The target is a STAS domain-containing protein from a Planctomycetota bacterium, and the sequence used here may be just one domain of it.

Target sequence: MKKTFSFAYTDNGQLEMRVAGKFTGHTARDGLELLQAVVEEGGKEIVLDLRETTSVDSLGIRVFDWIREQNGSLSVDIIPPVKGVSDDELAHIELAAS

Starting nanobody (VHH): EVQLLESGGGEVQPGGSLRLSCAASGFTLSNEIMSWYRQAPGKQREWVSTIILKTFTFYAESVKGRFTISRDNAKNTLYLQMSSLRAEDTAVYYCAKVVSFDIDTPEPGPNDYWGQGTLVTVKP

Backbone model:
Amino acid sequence: MKKTFSFAYTDNGQLEMRVAGKFTGHTARDGLELLQAVVEEGGKEIVLDLRETTSVDSLGIRVFDWIREQNGSLSVDIIPPVKGVSDDELAHIELAAS
Amino acid sequence: EVQLLESGGGEVQPGGSLRLSCAASGFTLSNEIMSWYRQAPGKQREWVSTIILKTFTFYAESVKGRFTISRDNAKNTLYLQMSSLRAEDTAVYYCAKVVSFDIDTPEPGPNDYWGQGTLVTVKP
Repeated sequence: MKKTFSFAYTDNGQLEMRVAGKFTGHTARDGLELLQAVVEEGGKEIVLDLRETTSVDSLGIRVFDWIREQNGSLSVDIIPPVKGVSDDELAHIELAAS
Repeated sequence: EVQLLESGGGEVQPGGSLRLSCAASGFTLSNEIMSWYRQAPGKQREWVSTIILKTFTFYAESVKGRFTISRDNAKNTLYLQMSSLRAEDTAVYYCAKVVSFDIDTPEPGPNDYWGQGTLVTVKP
């Protein structure tokens, strides 16, 4: 049972994205494209649920850097990975969190 | 109440095109995850396509490159443009408002809403 992205709207109208497994390579690129599309359509509020995410790579880290660079035009509530991610990587994720 | 009404089905020759419509009432279509499913005679219901937001579209491998999902927010209507139709595309097509969507295993959920379907027949 392999799940990379799951989507639902919360009761408050936020688009919830859940990432399971590795947030690396093409999956990280897909994640960035999804977030960019939200911004392009005027979306403001995202929940990014990473509790089932098991690793990130340099491409995954760039997605979080990109979120931070949006400078308030995108509100992302990040639920961080439980394990499998280094303290340094977790710090990058936390800096992106609204 | 939530209602979904499909239309646009009919008979078509192989290689032909059809455009299905799904008129929504009781909710704002653009705020939801919307999908098309189909069910051929004697088979289980099969996921066809999903749209999230305006431009986020996903397709079953069997229809990629031939079908396009879209919506018109002003008309609160979902569309499925079908081209290069084949005999195996013959099915009742259902519009669905889905609560959650998983890219790898797009399965219907108990709280999803469904239309009554529209029949597409691709002649042999």

The target's site combines a strand, Thr4 to Tyr9, with a helical face that includes Asp30, Leu34, Ala37, Val38 and Glu41. In the starting nanobody, CDR3 pairs with the strand, CDR1 meets it around Tyr9, and CDR2 reaches the helical face. Numbering is sequential along each chain and follows no antibody scheme.

All structures and binding changes here are computational predictions, not experimental observations. Each design is made from, and compared with, the best one so far, called the template.

## Design 1: Glu32Val, Phe56Asp, Val99Met

Together, Glu32Val, Phe56Asp and Val99Met come out behind in the prediction. Binder Phe56 rests against target Leu34 and Ala37, whereas aspartate reaches only Leu34. A charge probably suits this nonpolar patch poorly, though the other two substitutions, at the interface's fringe, may contribute.

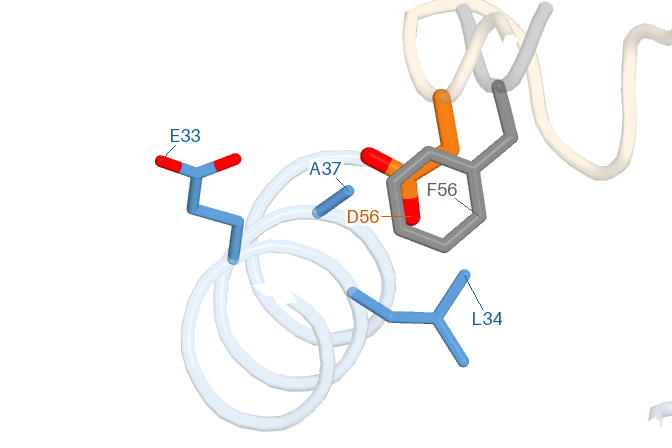
Phe56Asp, with the old side chain gray, the new one orange, and target Glu33, Leu34 and Ala37 blue. Dashes in these pictures mark polar contacts in a single prediction; the discussion ignores those that don't recur across predictions.

## Design 2: Asp104Trp

Asp104Trp in CDR3 is predicted to strengthen binding and enters the template. The aspartate touches target Lys2 and hydrogen-bonds to the Thr4 backbone; tryptophan lies across Lys3, Thr4 and Phe5. Binder Asp102 also trades its salt bridge with target Lys3 for a hydrogen bond to the Phe5 backbone. Broader packing along the strand plausibly explains the gain.

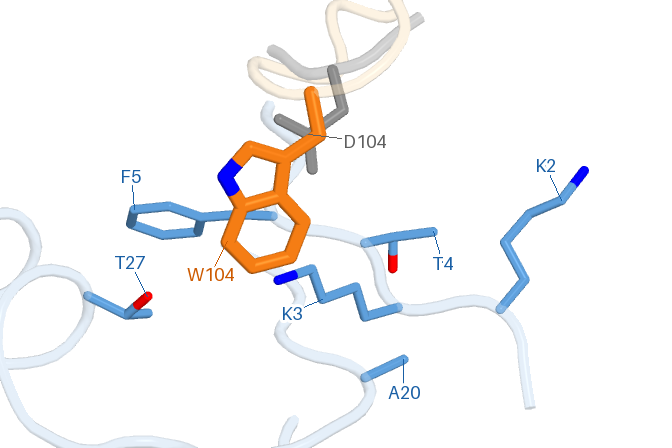
Asp104Trp beside target Lys2, Lys3, Thr4 and Phe5.

## Design 3: Ser100Glu, Trp104Asp

With Ser100Glu and Trp104Asp, predicted affinity decreases. Binder position 100 exchanges a hydrogen bond to the target's Phe7 backbone for salt bridges with Lys3 and Arg18. Position 104 gives up its packing, making only a hydrogen bond to target Thr4. The new charge pairs apparently cannot compensate.

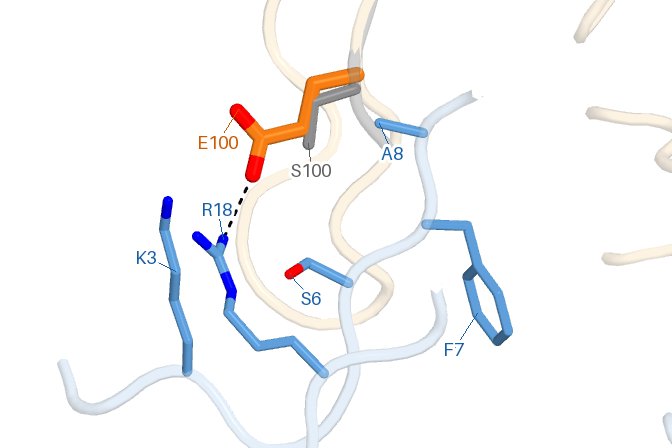
Ser100Glu with target Lys3, Phe7 and Arg18.

## Design 4: Trp104Thr

Trp104Thr leaves predicted affinity about the same, so tryptophan stays. Threonine still lies against target Thr4 and Phe5 and hydrogen-bonds to the Lys3 backbone. A large ring seems unnecessary if the side chain covers this part of the strand.

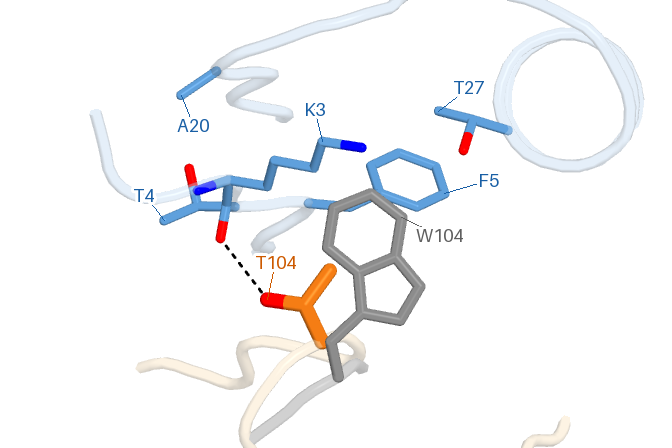
Trp104Thr against target Lys3, Thr4 and Phe5.

## Design 5: Glu32Asn

Glu32Asn comes out level in the prediction and is not adopted. Either side chain at this CDR1 position only grazes target Tyr9, so the charge probably matters little.

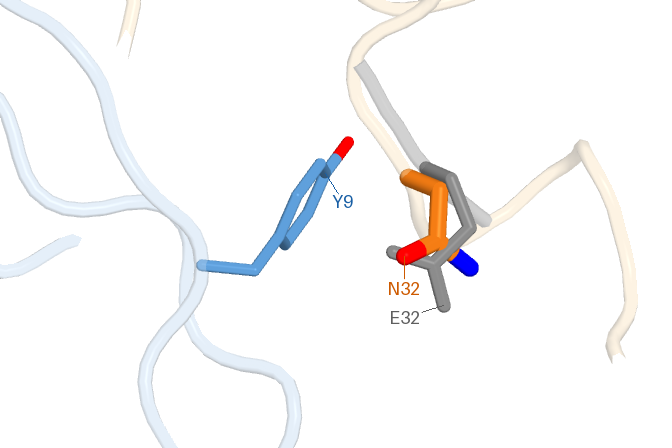
Glu32Asn near target Tyr9.

## Design 6: Lys54Glu

Predicted binding is essentially unchanged by Lys54Glu, and the template stands. This CDR2 residue keeps its packing and backbone hydrogen bond with target Glu41, despite bringing like charges together. A bond made by the main chain may explain the tolerance.

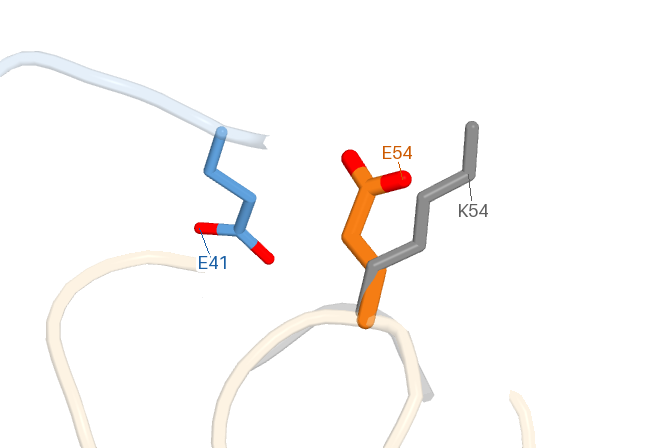
Lys54Glu next to target Glu41.

## Design 7: Leu53Lys, Lys54Gly

The pair Leu53Lys and Lys54Gly is predicted to weaken binding. Binder Leu53 nestles among target Leu15, Leu34, Ala37, Val38 and Glu41; lysine retains only Glu41. Binder Gly54 loses the backbone bond to that glutamate. Lost hydrophobic burial and a more flexible loop could both be responsible.

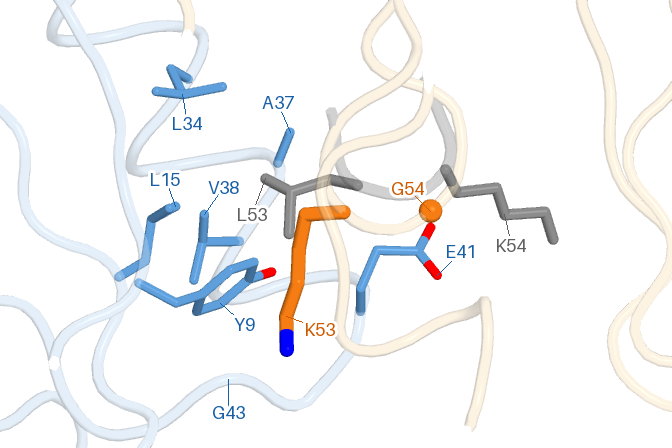
Leu53Lys and Lys54Gly with target Leu15, Leu34, Ala37, Val38 and Glu41.

## Design 8: Ile33Leu, Phe56Asn, Ile103Pro

Predicted affinity decreases sharply with Ile33Leu, Phe56Asn and Ile103Pro. Binder position 33 loses target Phe7 and Ala8, keeping Tyr9, while position 56 shifts from target Glu33 and Leu34 to Ala37 and Glu41. Proline, which has no amide hydrogen to donate, loses the backbone pairing with target Phe5. Both halves of the site are disturbed, so no one substitution can be blamed.

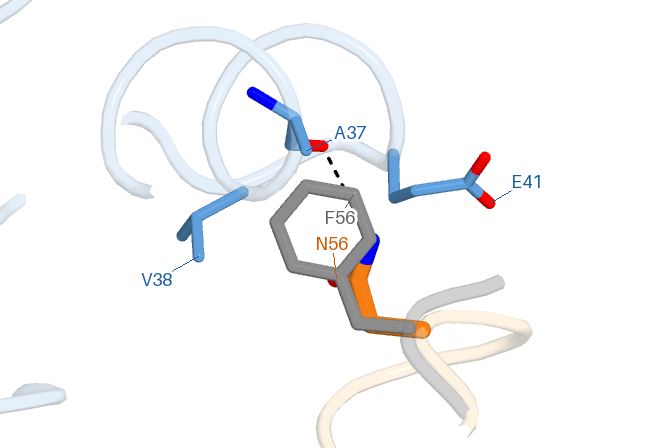
Phe56Asn near target Ala37, Val38 and Glu41, with the old binder laid onto the new pose.

## Design 9: Ile52Ala, Leu53Asn, Phe101Ile

Combining Ile52Ala, Leu53Asn and Phe101Ile puts the design behind in the prediction. Binder Ala52 gains a backbone bond to target Tyr9 but loses Leu15, and binder Asn53 loses target Leu15, Leu34 and Val38. Position 101 keeps its backbone pairing with target Phe7. Thinner hydrophobic packing by CDR2 is a likely cause.

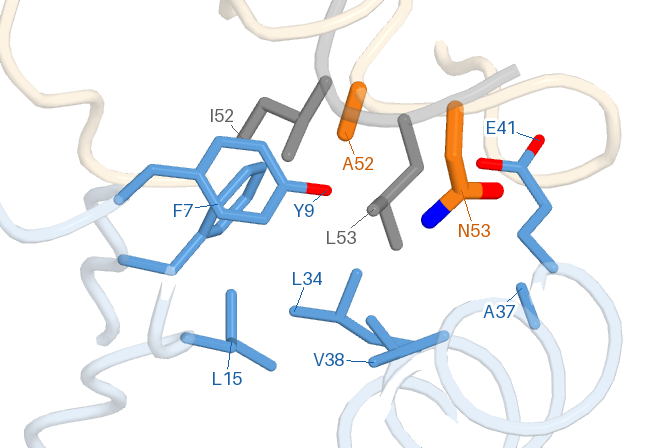
Leu53Asn and Ile52Ala among target Phe7, Tyr9, Leu15, Leu34 and Val38.

## Design 10: Asn31Leu, Ile103Phe

Asn31Leu with Ile103Phe is predicted to weaken binding. Binder position 31 only brushes target Tyr9 either way. Binder Ile103 touches both target Phe5 and Phe7; phenylalanine keeps the backbone bond and packing with Phe5 but loses Phe7, suggesting that the ring fits this space poorly.

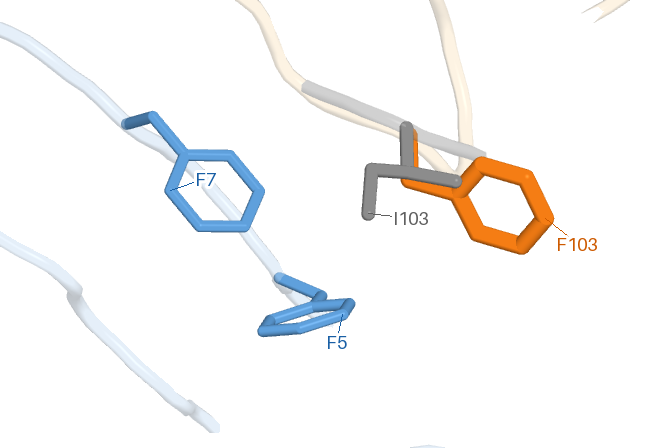
Ile103Phe beside target Phe5 and Phe7.

## Design 11: Ile103Val, Thr105Gln

Predicted affinity increases with Ile103Val and Thr105Gln, and both are carried forward. Valine, branched like isoleucine, preserves the backbone bond to target Phe5 and the packing against Phe5 and Phe7. Glutamine reaches target Lys2 with a hydrogen bond, where the shorter threonine has no lasting contact. Either substitution could supply the gain.

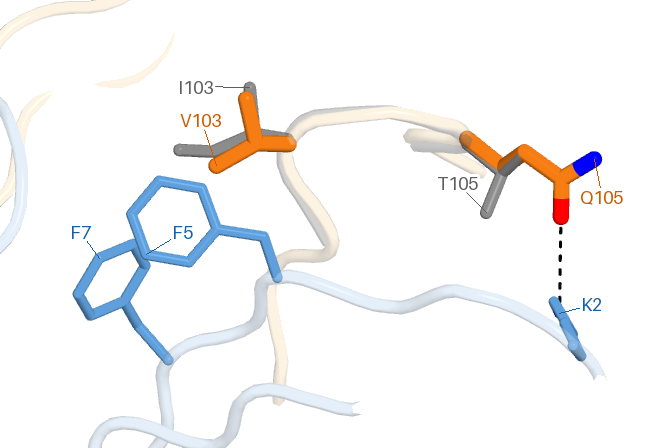
Ile103Val and Thr105Gln with target Lys2, Phe5 and Phe7.

## Design 12: Lys54Val, Ser100Glu

Lys54Val plus Ser100Glu makes no clear difference to predicted binding, leaving the template as it is. Valine maintains lysine's contacts with target Glu41. Glutamate, replacing a now loosely engaged serine, hydrogen-bonds to target Ser6 and forms a salt bridge with Arg18. The cost of stripping water from these groups may offset the added contacts.

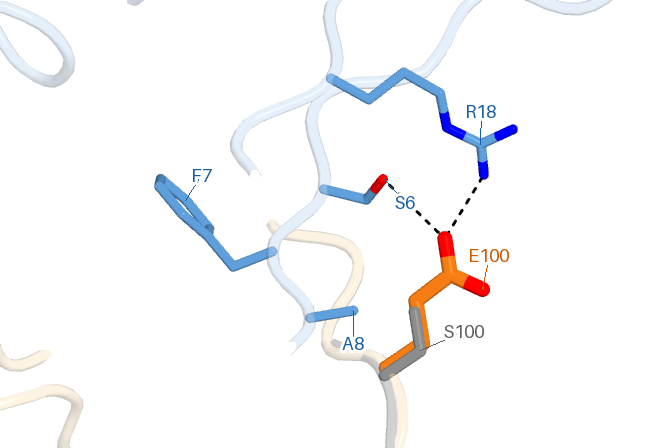
Ser100Glu near target Ser6, Ala8 and Arg18.

## Design 13: Ile33Tyr, Val99Trp

Ile33Tyr and Val99Trp come out far behind in the prediction. In the template, Ile33 sits against target Phe7, Ala8 and Tyr9, which binder Val99 skims. Two bulky rings might overcrowd this spot, but the new complex cannot be placed reliably, so its contacts offer no explanation.

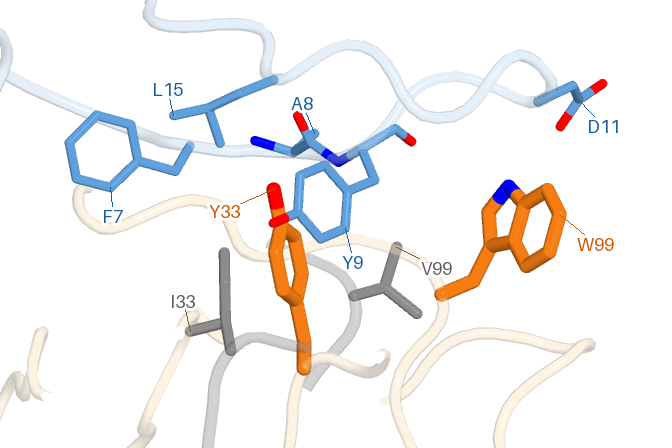
Ile33Tyr and Val99Trp with target Phe7, Ala8 and Tyr9.

## Design 14: Glu32Asn, Lys54Val, Phe58Tyr

The design with Glu32Asn, Lys54Val and Phe58Tyr comes out ahead in the prediction and becomes the template. Binder positions 32 and 54 keep their contacts. Position 58 in CDR2 moves from target Phe7 to lie against Asp30 and hydrogen-bond with it. Tyrosine's hydroxyl suits a carboxylate and is a plausible source of the gain, although this substitution is not tested alone.

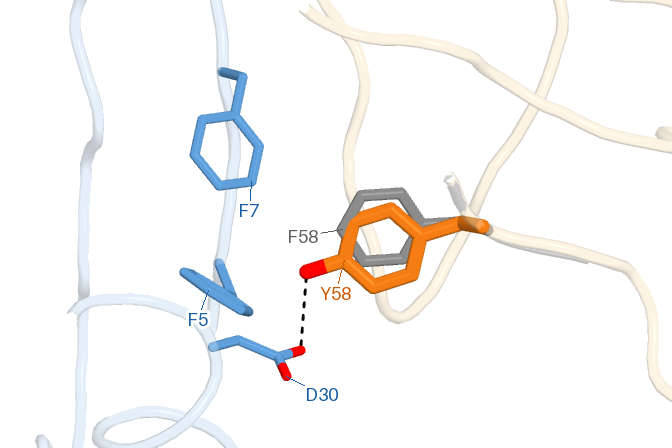
Phe58Tyr with target Phe5, Phe7 and Asp30.

## Design 15: Ser100Glu, Trp104Asp, Gln105Thr

Predicted affinity decreases on introducing Ser100Glu, Trp104Asp and Gln105Thr. Glutamate again pairs with target Lys3 and Arg18, aspartate replaces tryptophan's packing with a hydrogen bond to target Thr4, and threonine drops a now faint contact with target Lys2. As in design 3, lost packing at binder position 104 is the suspected cause.

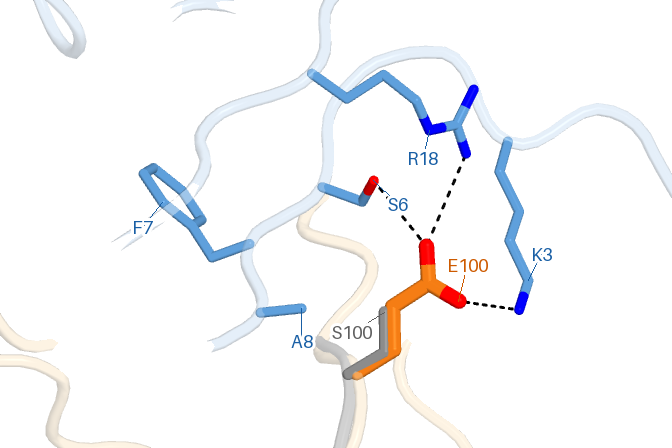
Ser100Glu beside target Lys3, Ser6, Ala8 and Arg18.

## Design 16: Asn31Ile, Ser100Lys, Phe101Leu

Asn31Ile, Ser100Lys and Phe101Leu are predicted to weaken binding greatly. Binder position 31 stays peripheral and 101 retains its backbone pairing, but lysine, unlike serine, puts a positive charge near target Arg18. Repulsion may contribute, as may CDR2's loss of packing against target Phe7 and Asp30.

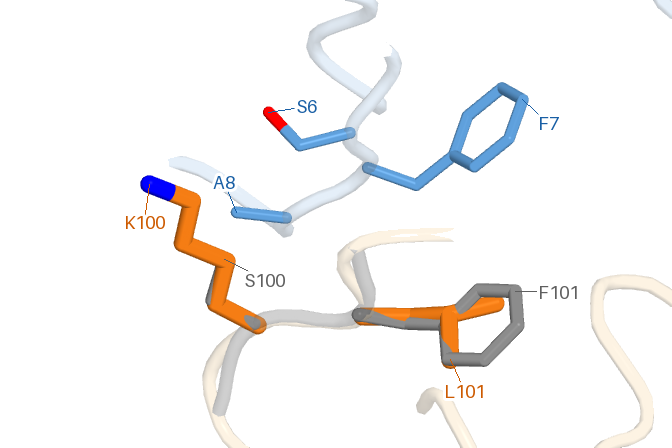
Ser100Lys and Phe101Leu along target Ser6, Phe7 and Ala8.

## Design 17: Asn31Ile, Leu53Ile, Trp104Tyr

With Asn31Ile, Leu53Ile and Trp104Tyr, predicted affinity holds steady, and none is kept. Binder Ile31 remains marginal, while Ile53 holds target Leu34, Ala37 and Val38 and swaps Leu15 for Lys44. Tyrosine covers the same strand residues as tryptophan and hydrogen-bonds to target Thr27. Such gains may balance binder Val54's lost hold on target Glu41.

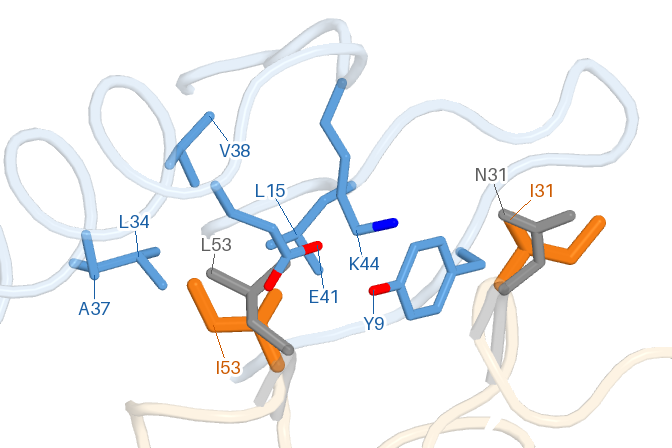
Leu53Ile and Asn31Ile with target Tyr9, Leu15, Leu34, Val38 and Lys44.

## Design 18: Val54Ile

Val54Ile is roughly neutral in the prediction, so valine remains. Both residues lean on target Glu41 and bond to it through their backbone; the extra carbon finds no new partner.

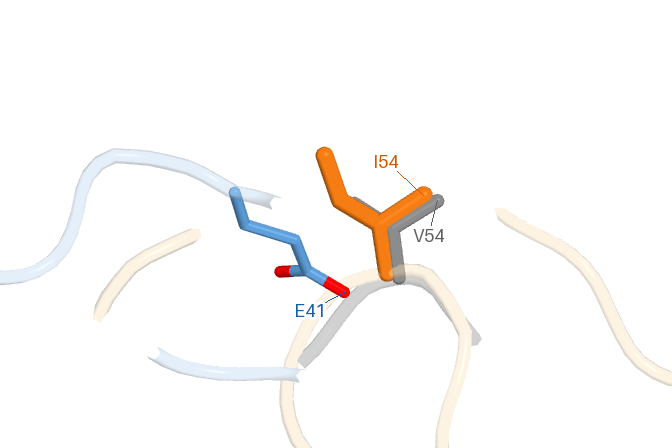
Val54Ile next to target Glu41.

## The resulting nanobody

Design 14 is the best overall, far ahead of the start in predicted binding. It carries Glu32Asn, Lys54Val, Phe58Tyr, Ile103Val, Asp104Trp and Thr105Gln.

Final sequence: EVQLLESGGGEVQPGGSLRLSCAASGFTLSNNIMSWYRQAPGKQREWVSTIILVTFTYYAESVKGRFTISRDNAKNTLYLQMSSLRAEDTAVYYCAKVVSFDVWQPEPGPNDYWGQGTLVTVKP

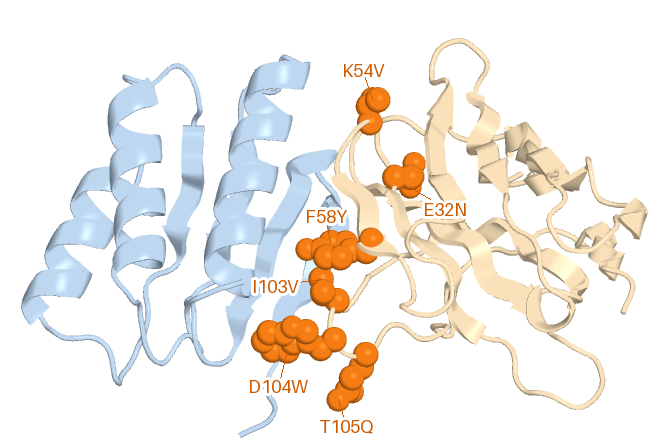
The final complex, with the target pale blue, the binder pale orange and side chains that differ from the start as orange spheres.

## What the target wants

Along the strand, the predictions favor backbone pairing from binder positions 101 and 103 to target Phe7 and Phe5. They prefer a compact branched residue at 103, and at 104 one that covers target Thr4 and Phe5, as tryptophan, tyrosine and threonine do. Binder Ile33 covers the strand's far end.

In CDR2, they favor hydrophobic residues at 52, 53 and 56 against the patch formed by target Phe7, Leu15, Leu34, Ala37 and Val38. At its edges, binder Tyr58 hydrogen-bonds to target Asp30, and binder residues 54 and 55 to target Glu41. Position 54 accepts charged or aliphatic side chains.

The predictions argue against aspartate at binder position 104. Other choices to avoid are less certain because they appear only in combinations: polar or charged residues at 53 and 56, proline or phenylalanine at 103, lysine at 100, and large rings at 33 and 99. Added salt bridges from position 100 bring no evident predicted gain.